The binder covers a surface of Corynebacterium arsenate reductase (glutathione/glutaredoxin) that combines a polar helix start, a small hydrophobic patch and several loop arginines. The binder itself is a helical minibinder of 75 residues.

Target sequence: MSTIYHNPQCSTSRNALAIMRERGEEPEVIKYLDTPPSKETLAELIDAAGLTVHEAIRTREQQYKDLGLSKDTPDDELLEAMVTHPRLIQRPIVVTDKGVRIPRPMDLINEIL

Starting binder sequence: GESEDIKLALRLIIEAERLLRKRVEEKEPSKSEKKRLLKELRAKYIEKAKRQGGSEKVLKRINNEFDDFEDDILQ

Backbone model:
Amino acid sequence: MSTIYHNPQCSTSRNALAIMRERGEEPEVIKYLDTPPSKETLAELIDAAGLTVHEAIRTREQQYKDLGLSKDTPDDELLEAMVTHPRLIQRPIVVTDKGVRIPRPMDLINEIL
Amino acid sequence: GESEDIKLALRLIIEAERLLRKRVEEKEPSKSEKKRLLKELRAKYIEKAKRQGGSEKVLKRINNEFDDFEDDILQ
Repeated sequence: MSTIYHNPQCSTSRNALAIMRERGEEPEVIKYLDTPPSKETLAELIDAAGLTVHEAIRTREQQYKDLGLSKDTPDDELLEAMVTHPRLIQRPIVVTDKGVRIPRPMDLINEIL
Repeated sequence: GESEDIKLALRLIIEAERLLRKRVEEKEPSKSEKKRLLKELRAKYIEKAKRQGGSEKVLKRINNEFDDFEDDILQ
């Protein structure tokens, strides 16, 4: 049983999904831009992926700048921004029975397949 | 076939990303140096894909991923 928080317009997200399917997975595909996770769920995913909250934000997004976010912004505020502006969420987020990864680099996906 | 194309593209993409990140870690390059490195590696891996019989779909997949590498690396 596996899940991918997926953006079909993101090359890395498409490649991760392709790898999962090549390995015989049939993941649940969550288009997080349409159906963002709750703040609580996102926090759990990031923690399980072994990352800080700030490490899971796309800092080049204009919304990051417009909201005045920084690495000094408290995690709760960062998570709130991410779930209300889901373009900020780094992608993909891959979930399997073995763990959670944001596979950047891509071969991190092999740790949980 | 199409399945073999996807496997070729993914293999080359993973190899390219490993090399990119190794060089970034070792040299701690400036943003302009990162852009030059990305251009060099993109050209190298497109040529490598062509030599291995990669279709236009393989080349497109590699190019799209290099665009994502650039977005990710330069943040």

All structures and all effects of substitutions here are computed predictions, not measurements.

At the start, binder helix 1 lies against target Asn15, Ile19, Glu22 and Pro105 to Asp107. Helix 3 meets target Ser11, Thr12, Asn15 and the arginines. This design is the first running best.

R18K with E65L gives a large predicted loss. Binder Arg18 starts in a salt bridge with target Asp107, and binder Glu65 hydrogen bonds to target Ser11, Thr12 and Asn15. The variant has no reliable placement on the target. Lysine keeps its position's charge while leucine discards a carboxylate, so E65L is the likelier cause.

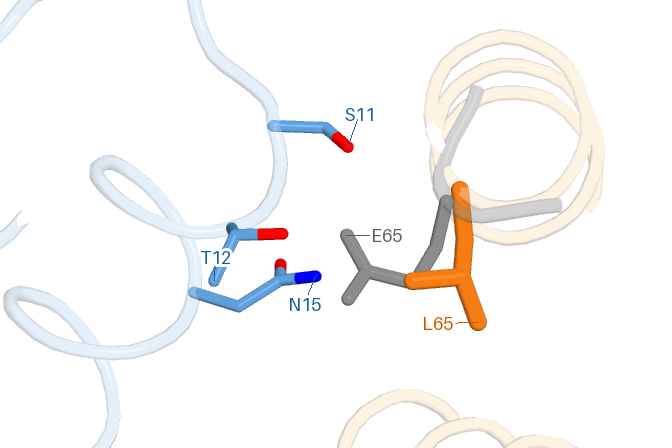
E65L beside target Ser11, Thr12 and Asn15, with the old side chain gray, the new one orange and target residues blue. These views use one predicted model apiece and draw its polar contacts as dashes; a bond that most other predictions lack is treated as absent in the text.

With N64D, predicted affinity is higher. Binder Asn64 on helix 3 only grazes target Ser11 and Arg14, whereas aspartate forms a salt bridge with Arg14. Adding a complementary charge at almost the same size plausibly explains the gain. This variant becomes the running best.

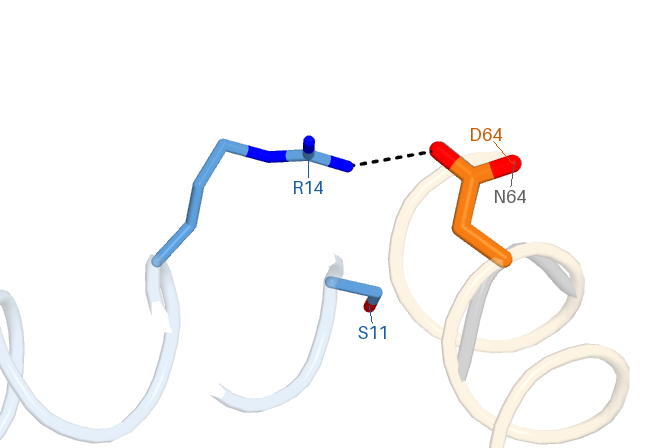
N64D beside target Ser11 and Arg14.

E65I with L74Y makes predicted affinity far lower. Binder Leu74, late in helix 3, has only marginal contact with target Arg60 to lose, while isoleucine cannot supply the side-chain hydrogen bonds of binder Glu65. The modelled complex is too uncertain to show new contacts.

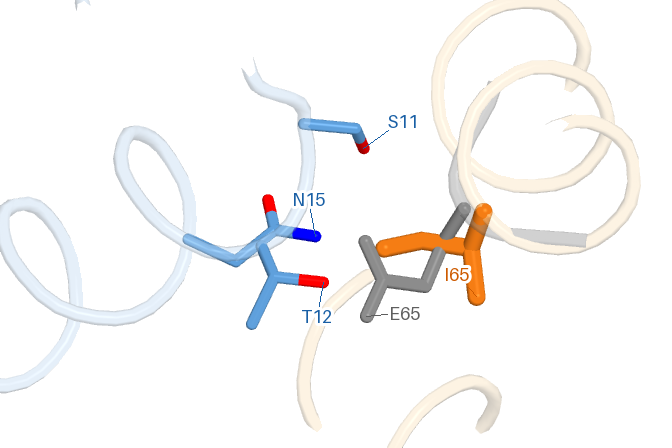
E65I laid onto the earlier design's pose, near target Ser11, Thr12 and Asn15.

K7R and E17S together yield a predicted gain. On helix 1, Arg7 keeps the lysine's packing against target Glu22 and adds a salt bridge. Binder Ser17 retains contact with target Pro105 and the hydrogen bond to the Met106 backbone, and now packs against Met106 and Asp107. Binder Leu10, Ile13 and Ile14 gain contacts with target Ala18, Met106 and Ile19 respectively, suggesting that the helix settles closer, although binder Arg18, Asp64 and Asp68 lose salt bridges to target Asp107, Arg14 and Arg91. Both substitutions are carried forward, their separate shares unknown.

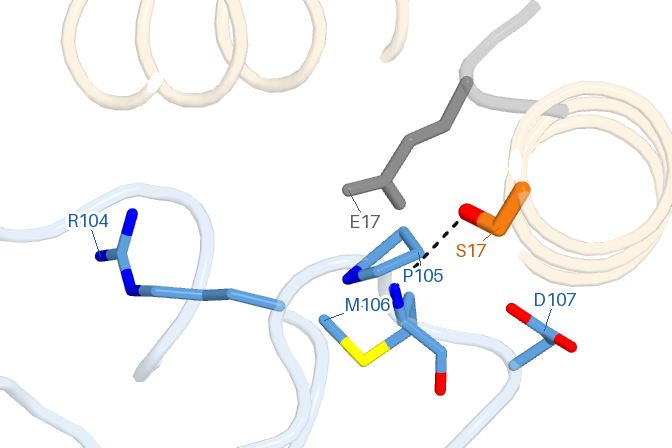
E17S beside target Arg104, Pro105, Met106 and Asp107.

Combining I14F and E65D brings a large predicted loss. Binder Ile14 rests against target Ile19, Met106 and Asp107, where a phenyl ring may be too bulky. Aspartate at binder position 65 keeps the charge but may fall short of glutamate's partners. No dependable pose emerges to distinguish these explanations.

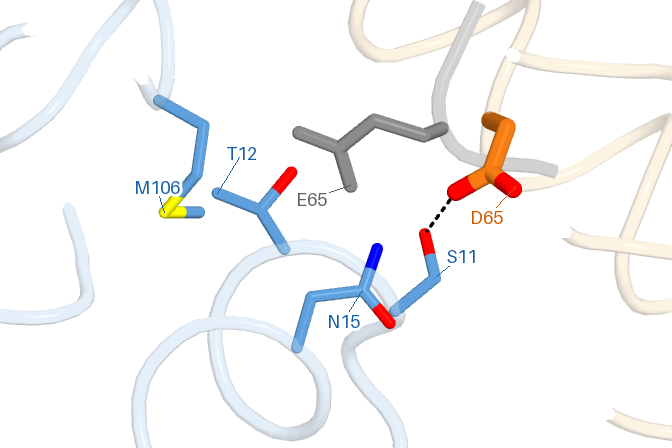
E65D beside target Ser11, Thr12, Asn15 and Met106.

For I13F alone, predicted affinity is far lower. Binder Ile13 packs against target Met106, but with phenylalanine the binder no longer docks convincingly. The larger, rigid ring probably does not fit this part of the helix 1 interface.

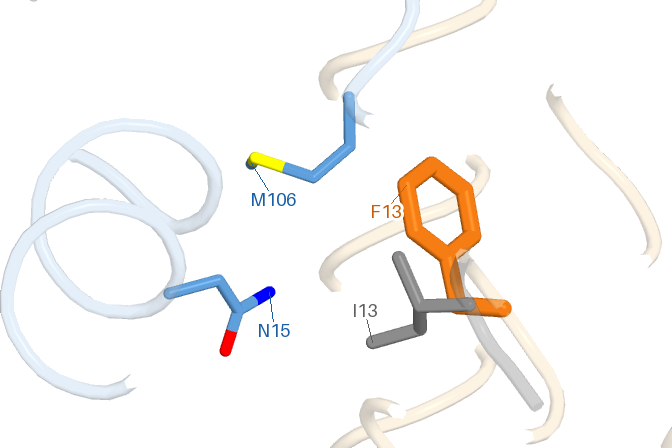
I13F laid onto the earlier design's pose, near target Asn15 and Met106.

E65A with D68L produces a large predicted loss. Binder Asp68 hydrogen bonds to target Thr12 and pairs with Arg104, one turn along from binder Glu65. The variant's placement is uncertain, and stripping both carboxylates presumably leaves this polar surface without partners.

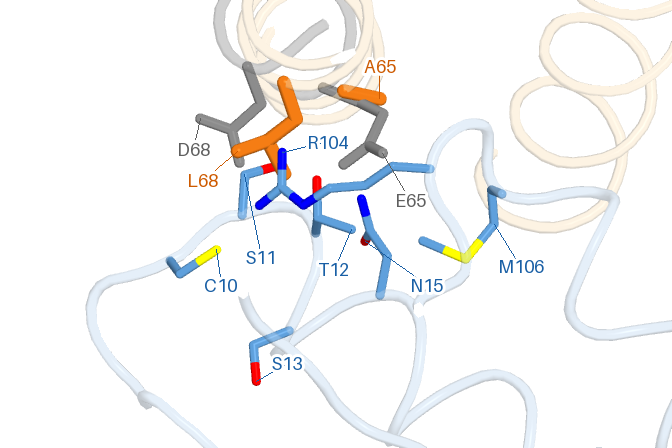
E65A and D68L laid onto the earlier design's pose, near target residues including Ser11, Thr12, Asn15 and Arg104.

With I14L and S17K, predicted affinity falls sharply. Leucine preserves the hydrophobic character of binder position 14, whereas lysine puts a long, charged chain where binder Ser17 sits against the target backbone at Met106. Crowding there is plausible, though there is no trustworthy structure to confirm it.

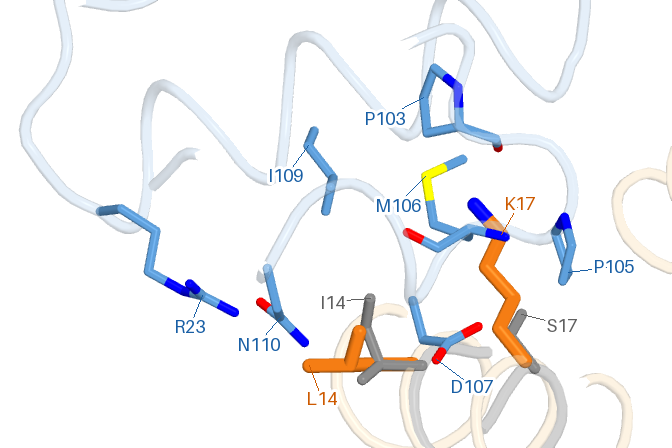
S17K and I14L laid onto the earlier design's pose, near target residues including Pro105, Met106 and Asp107.

S17I plus Q75Y results in a large predicted loss. Isoleucine replaces the hydroxyl of binder Ser17 with branched bulk, and tyrosine replaces the binder's terminal Gln75, which hydrogen bonds to the backbone of target Ile57. Either could be responsible, as the new contacts cannot be assigned.

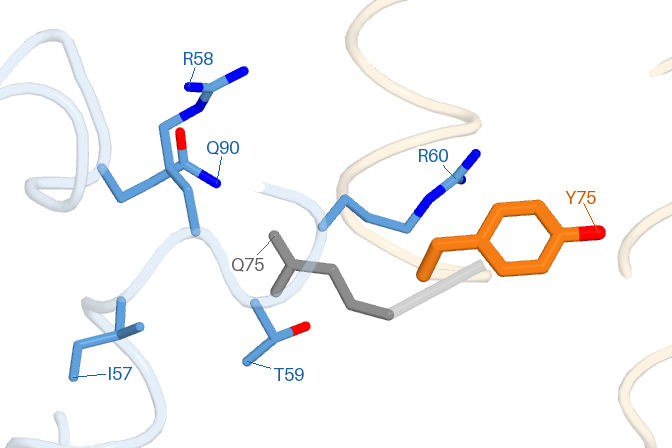
Q75Y laid onto the earlier design's pose, near target Ile57, Arg58, Thr59, Arg60 and Gln90.

D72A by itself leaves predicted affinity far lower. Binder Asp72 on helix 3 packs against target Arg104 and forms a salt bridge with it, while alanine scarcely reaches it. Binder Glu65 also loses its hydrogen bonds to target Ser11, and binder Ser17 its contact with target Pro105. The charge pair thus appears to help position the wider interface.

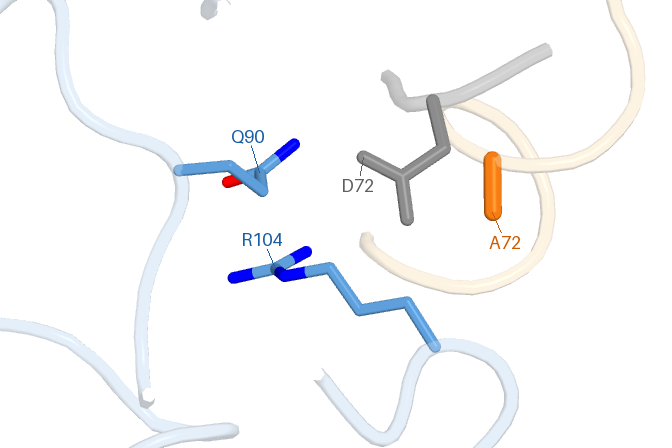
D72A beside target Gln90 and Arg104.

R7D causes a large predicted loss. The salt bridge from binder Arg7 to target Glu22 is no longer possible, and the binder finds no well-defined position. Repulsion between the two carboxylates is a likely reason.

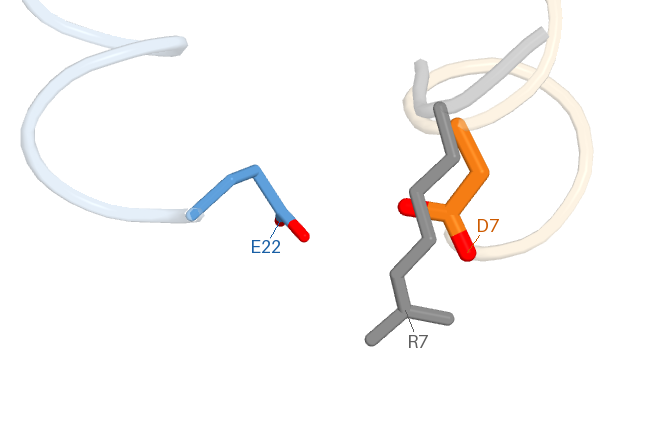
R7D laid onto the earlier design's pose, near target Glu22.

With I14L and D71E, predicted affinity is higher. Binder Leu14 touches the same target residues as isoleucine did: Ile19, Met106 and Asp107. Binder Asp71 only brushes target Arg60 at this stage, but the longer glutamate packs against it and forms a salt bridge with target Arg58. Binder Ser17 loses contact with target Pro105. Extra reach at position 71 may explain the gain, though neither substitution is isolated. Both enter the running best, and the tolerance of leucine here points to S17K in the earlier pairing.

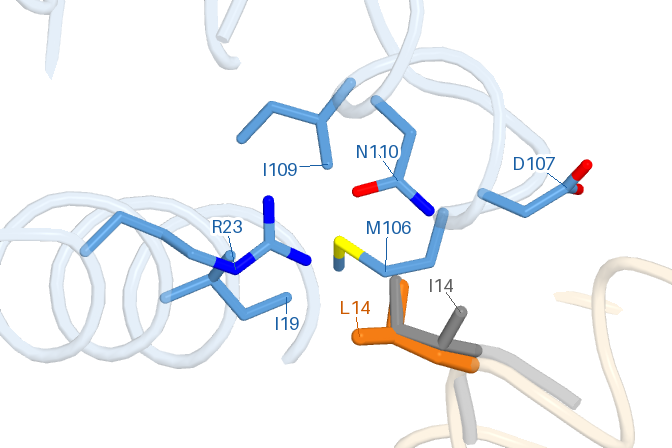
I14L beside target Ile19, Arg23, Met106, Asp107, Ile109 and Asn110.

E65Q with D72A gives a predicted loss. Binder Gln65 still hydrogen bonds to target Thr12 and Asn15, but no longer to Ser11 or the Thr12 backbone. Binder Ala72 touches target Arg104 without a salt bridge. Binder Glu71 gives up packing against target Arg60 and gains a salt bridge to Arg91, which may partly cushion the change.

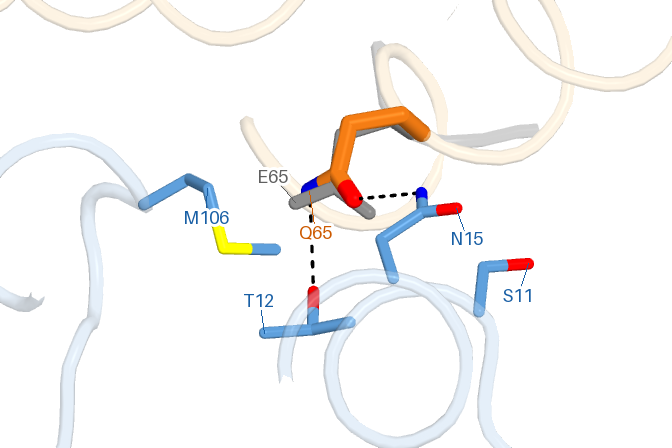
E65Q beside target Ser11, Thr12, Asn15 and Met106.

For R18Q with E65R, predicted affinity is far lower. Binder Arg18 lies against target Asp107, and glutamine removes its complementary charge. Arginine at binder position 65 puts a bulky cation at the start of a target helix, where anions are generally favored. Both explanations are tentative, because the variant cannot be placed reliably.

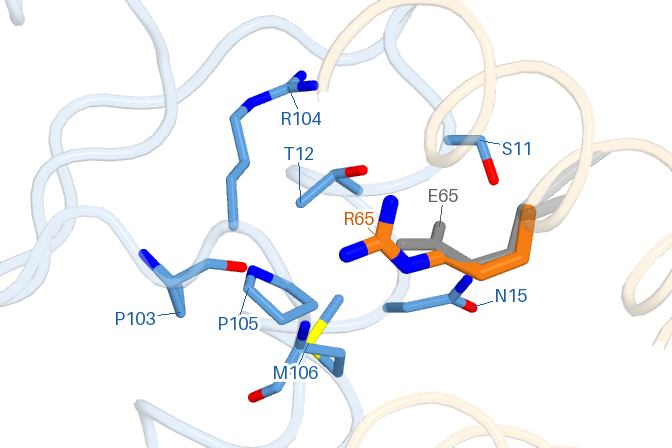
E65R near target residues including Ser11, Thr12, Asn15 and Arg104.

R7S and E65L together lower predicted affinity. Binder Ser7 hydrogen bonds to target Glu22 in place of the arginine's packing, but binder Leu65 makes no lasting target contact. Binder Asp68 loses its salt bridge to target Arg104 and gains a hydrogen bond to Ser11, while packing against target Arg60 passes from binder Glu71 to Gln75. The binder can therefore dock in the model without Glu65, though the new contacts apparently do not make up for those lost.

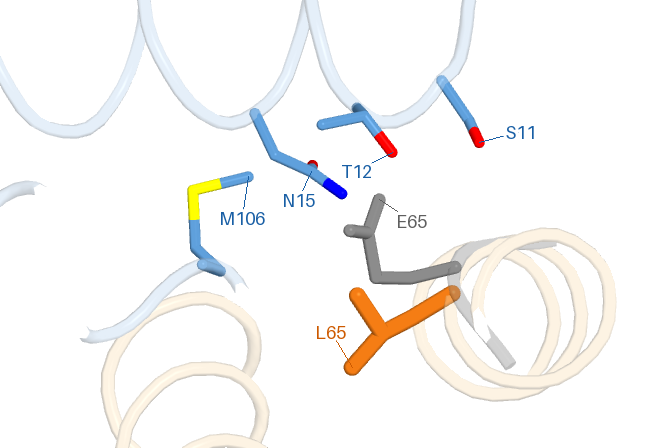
E65L beside target Ser11, Thr12, Asn15 and Met106.

E4A with D67K leaves predicted affinity essentially unchanged. Neither binder position, on helices 1 and 3 respectively, holds a steady target contact before or after, which fits a neutral result. Binder Glu71 switches its salt bridge from target Arg58 to Arg104, and binder Asp68 and Asp72 add packing against target Arg104 and Pro105 respectively. The substitutions are not kept.

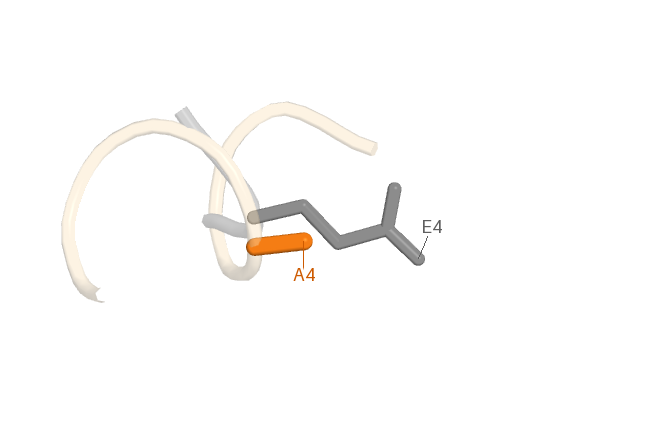
E4A, with no target residue near enough to be drawn.

The best design overall carries K7R, I14L, E17S, N64D and D71E, and its predicted affinity is far higher than that of the start, with a confidently modelled interface.

Final binder sequence: GESEDIRLALRLILEASRLLRKRVEEKEPSKSEKKRLLKELRAKYIEKAKRQGGSEKVLKRINDEFDDFEEDILQ

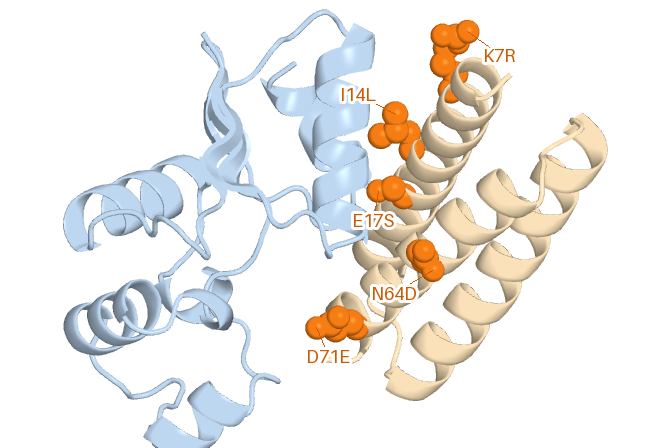
The final complex, with the target pale blue, the binder pale orange and side chains that differ from the start as orange spheres.

On binder helix 1, the predictions favor aliphatic side chains at positions 10, 13 and 14, covering target Ala18, Ile19 and Met106. They also favor a small polar residue at binder position 17, where serine hydrogen bonds to the target backbone at Met106 and Asp107. Arginines flank this patch, with binder Arg7 facing target Glu22 and binder Arg18 and Arg21 facing target Asp107.

On helix 3, the predictions favor acidic side chains: binder Asp64 near target Arg14, binder Asp68 and Asp72 against target Arg104, and binder Glu71 reaching target Arg58 and Arg60. Binder Glu65 appears central through its hydrogen bonds to target Ser11, Thr12 and Asn15. Every variant replacing it has lower predicted affinity, although each also carries a second substitution.

The clearest things to avoid in the binder, each a large predicted loss on its own, are phenylalanine at position 13, aspartate at 7 and removal of the carboxylate at 72. Paired substitutions also argue, less firmly, against an aromatic ring at 14, lysine or isoleucine at 17, and hydrophobic residues at 65 or 68.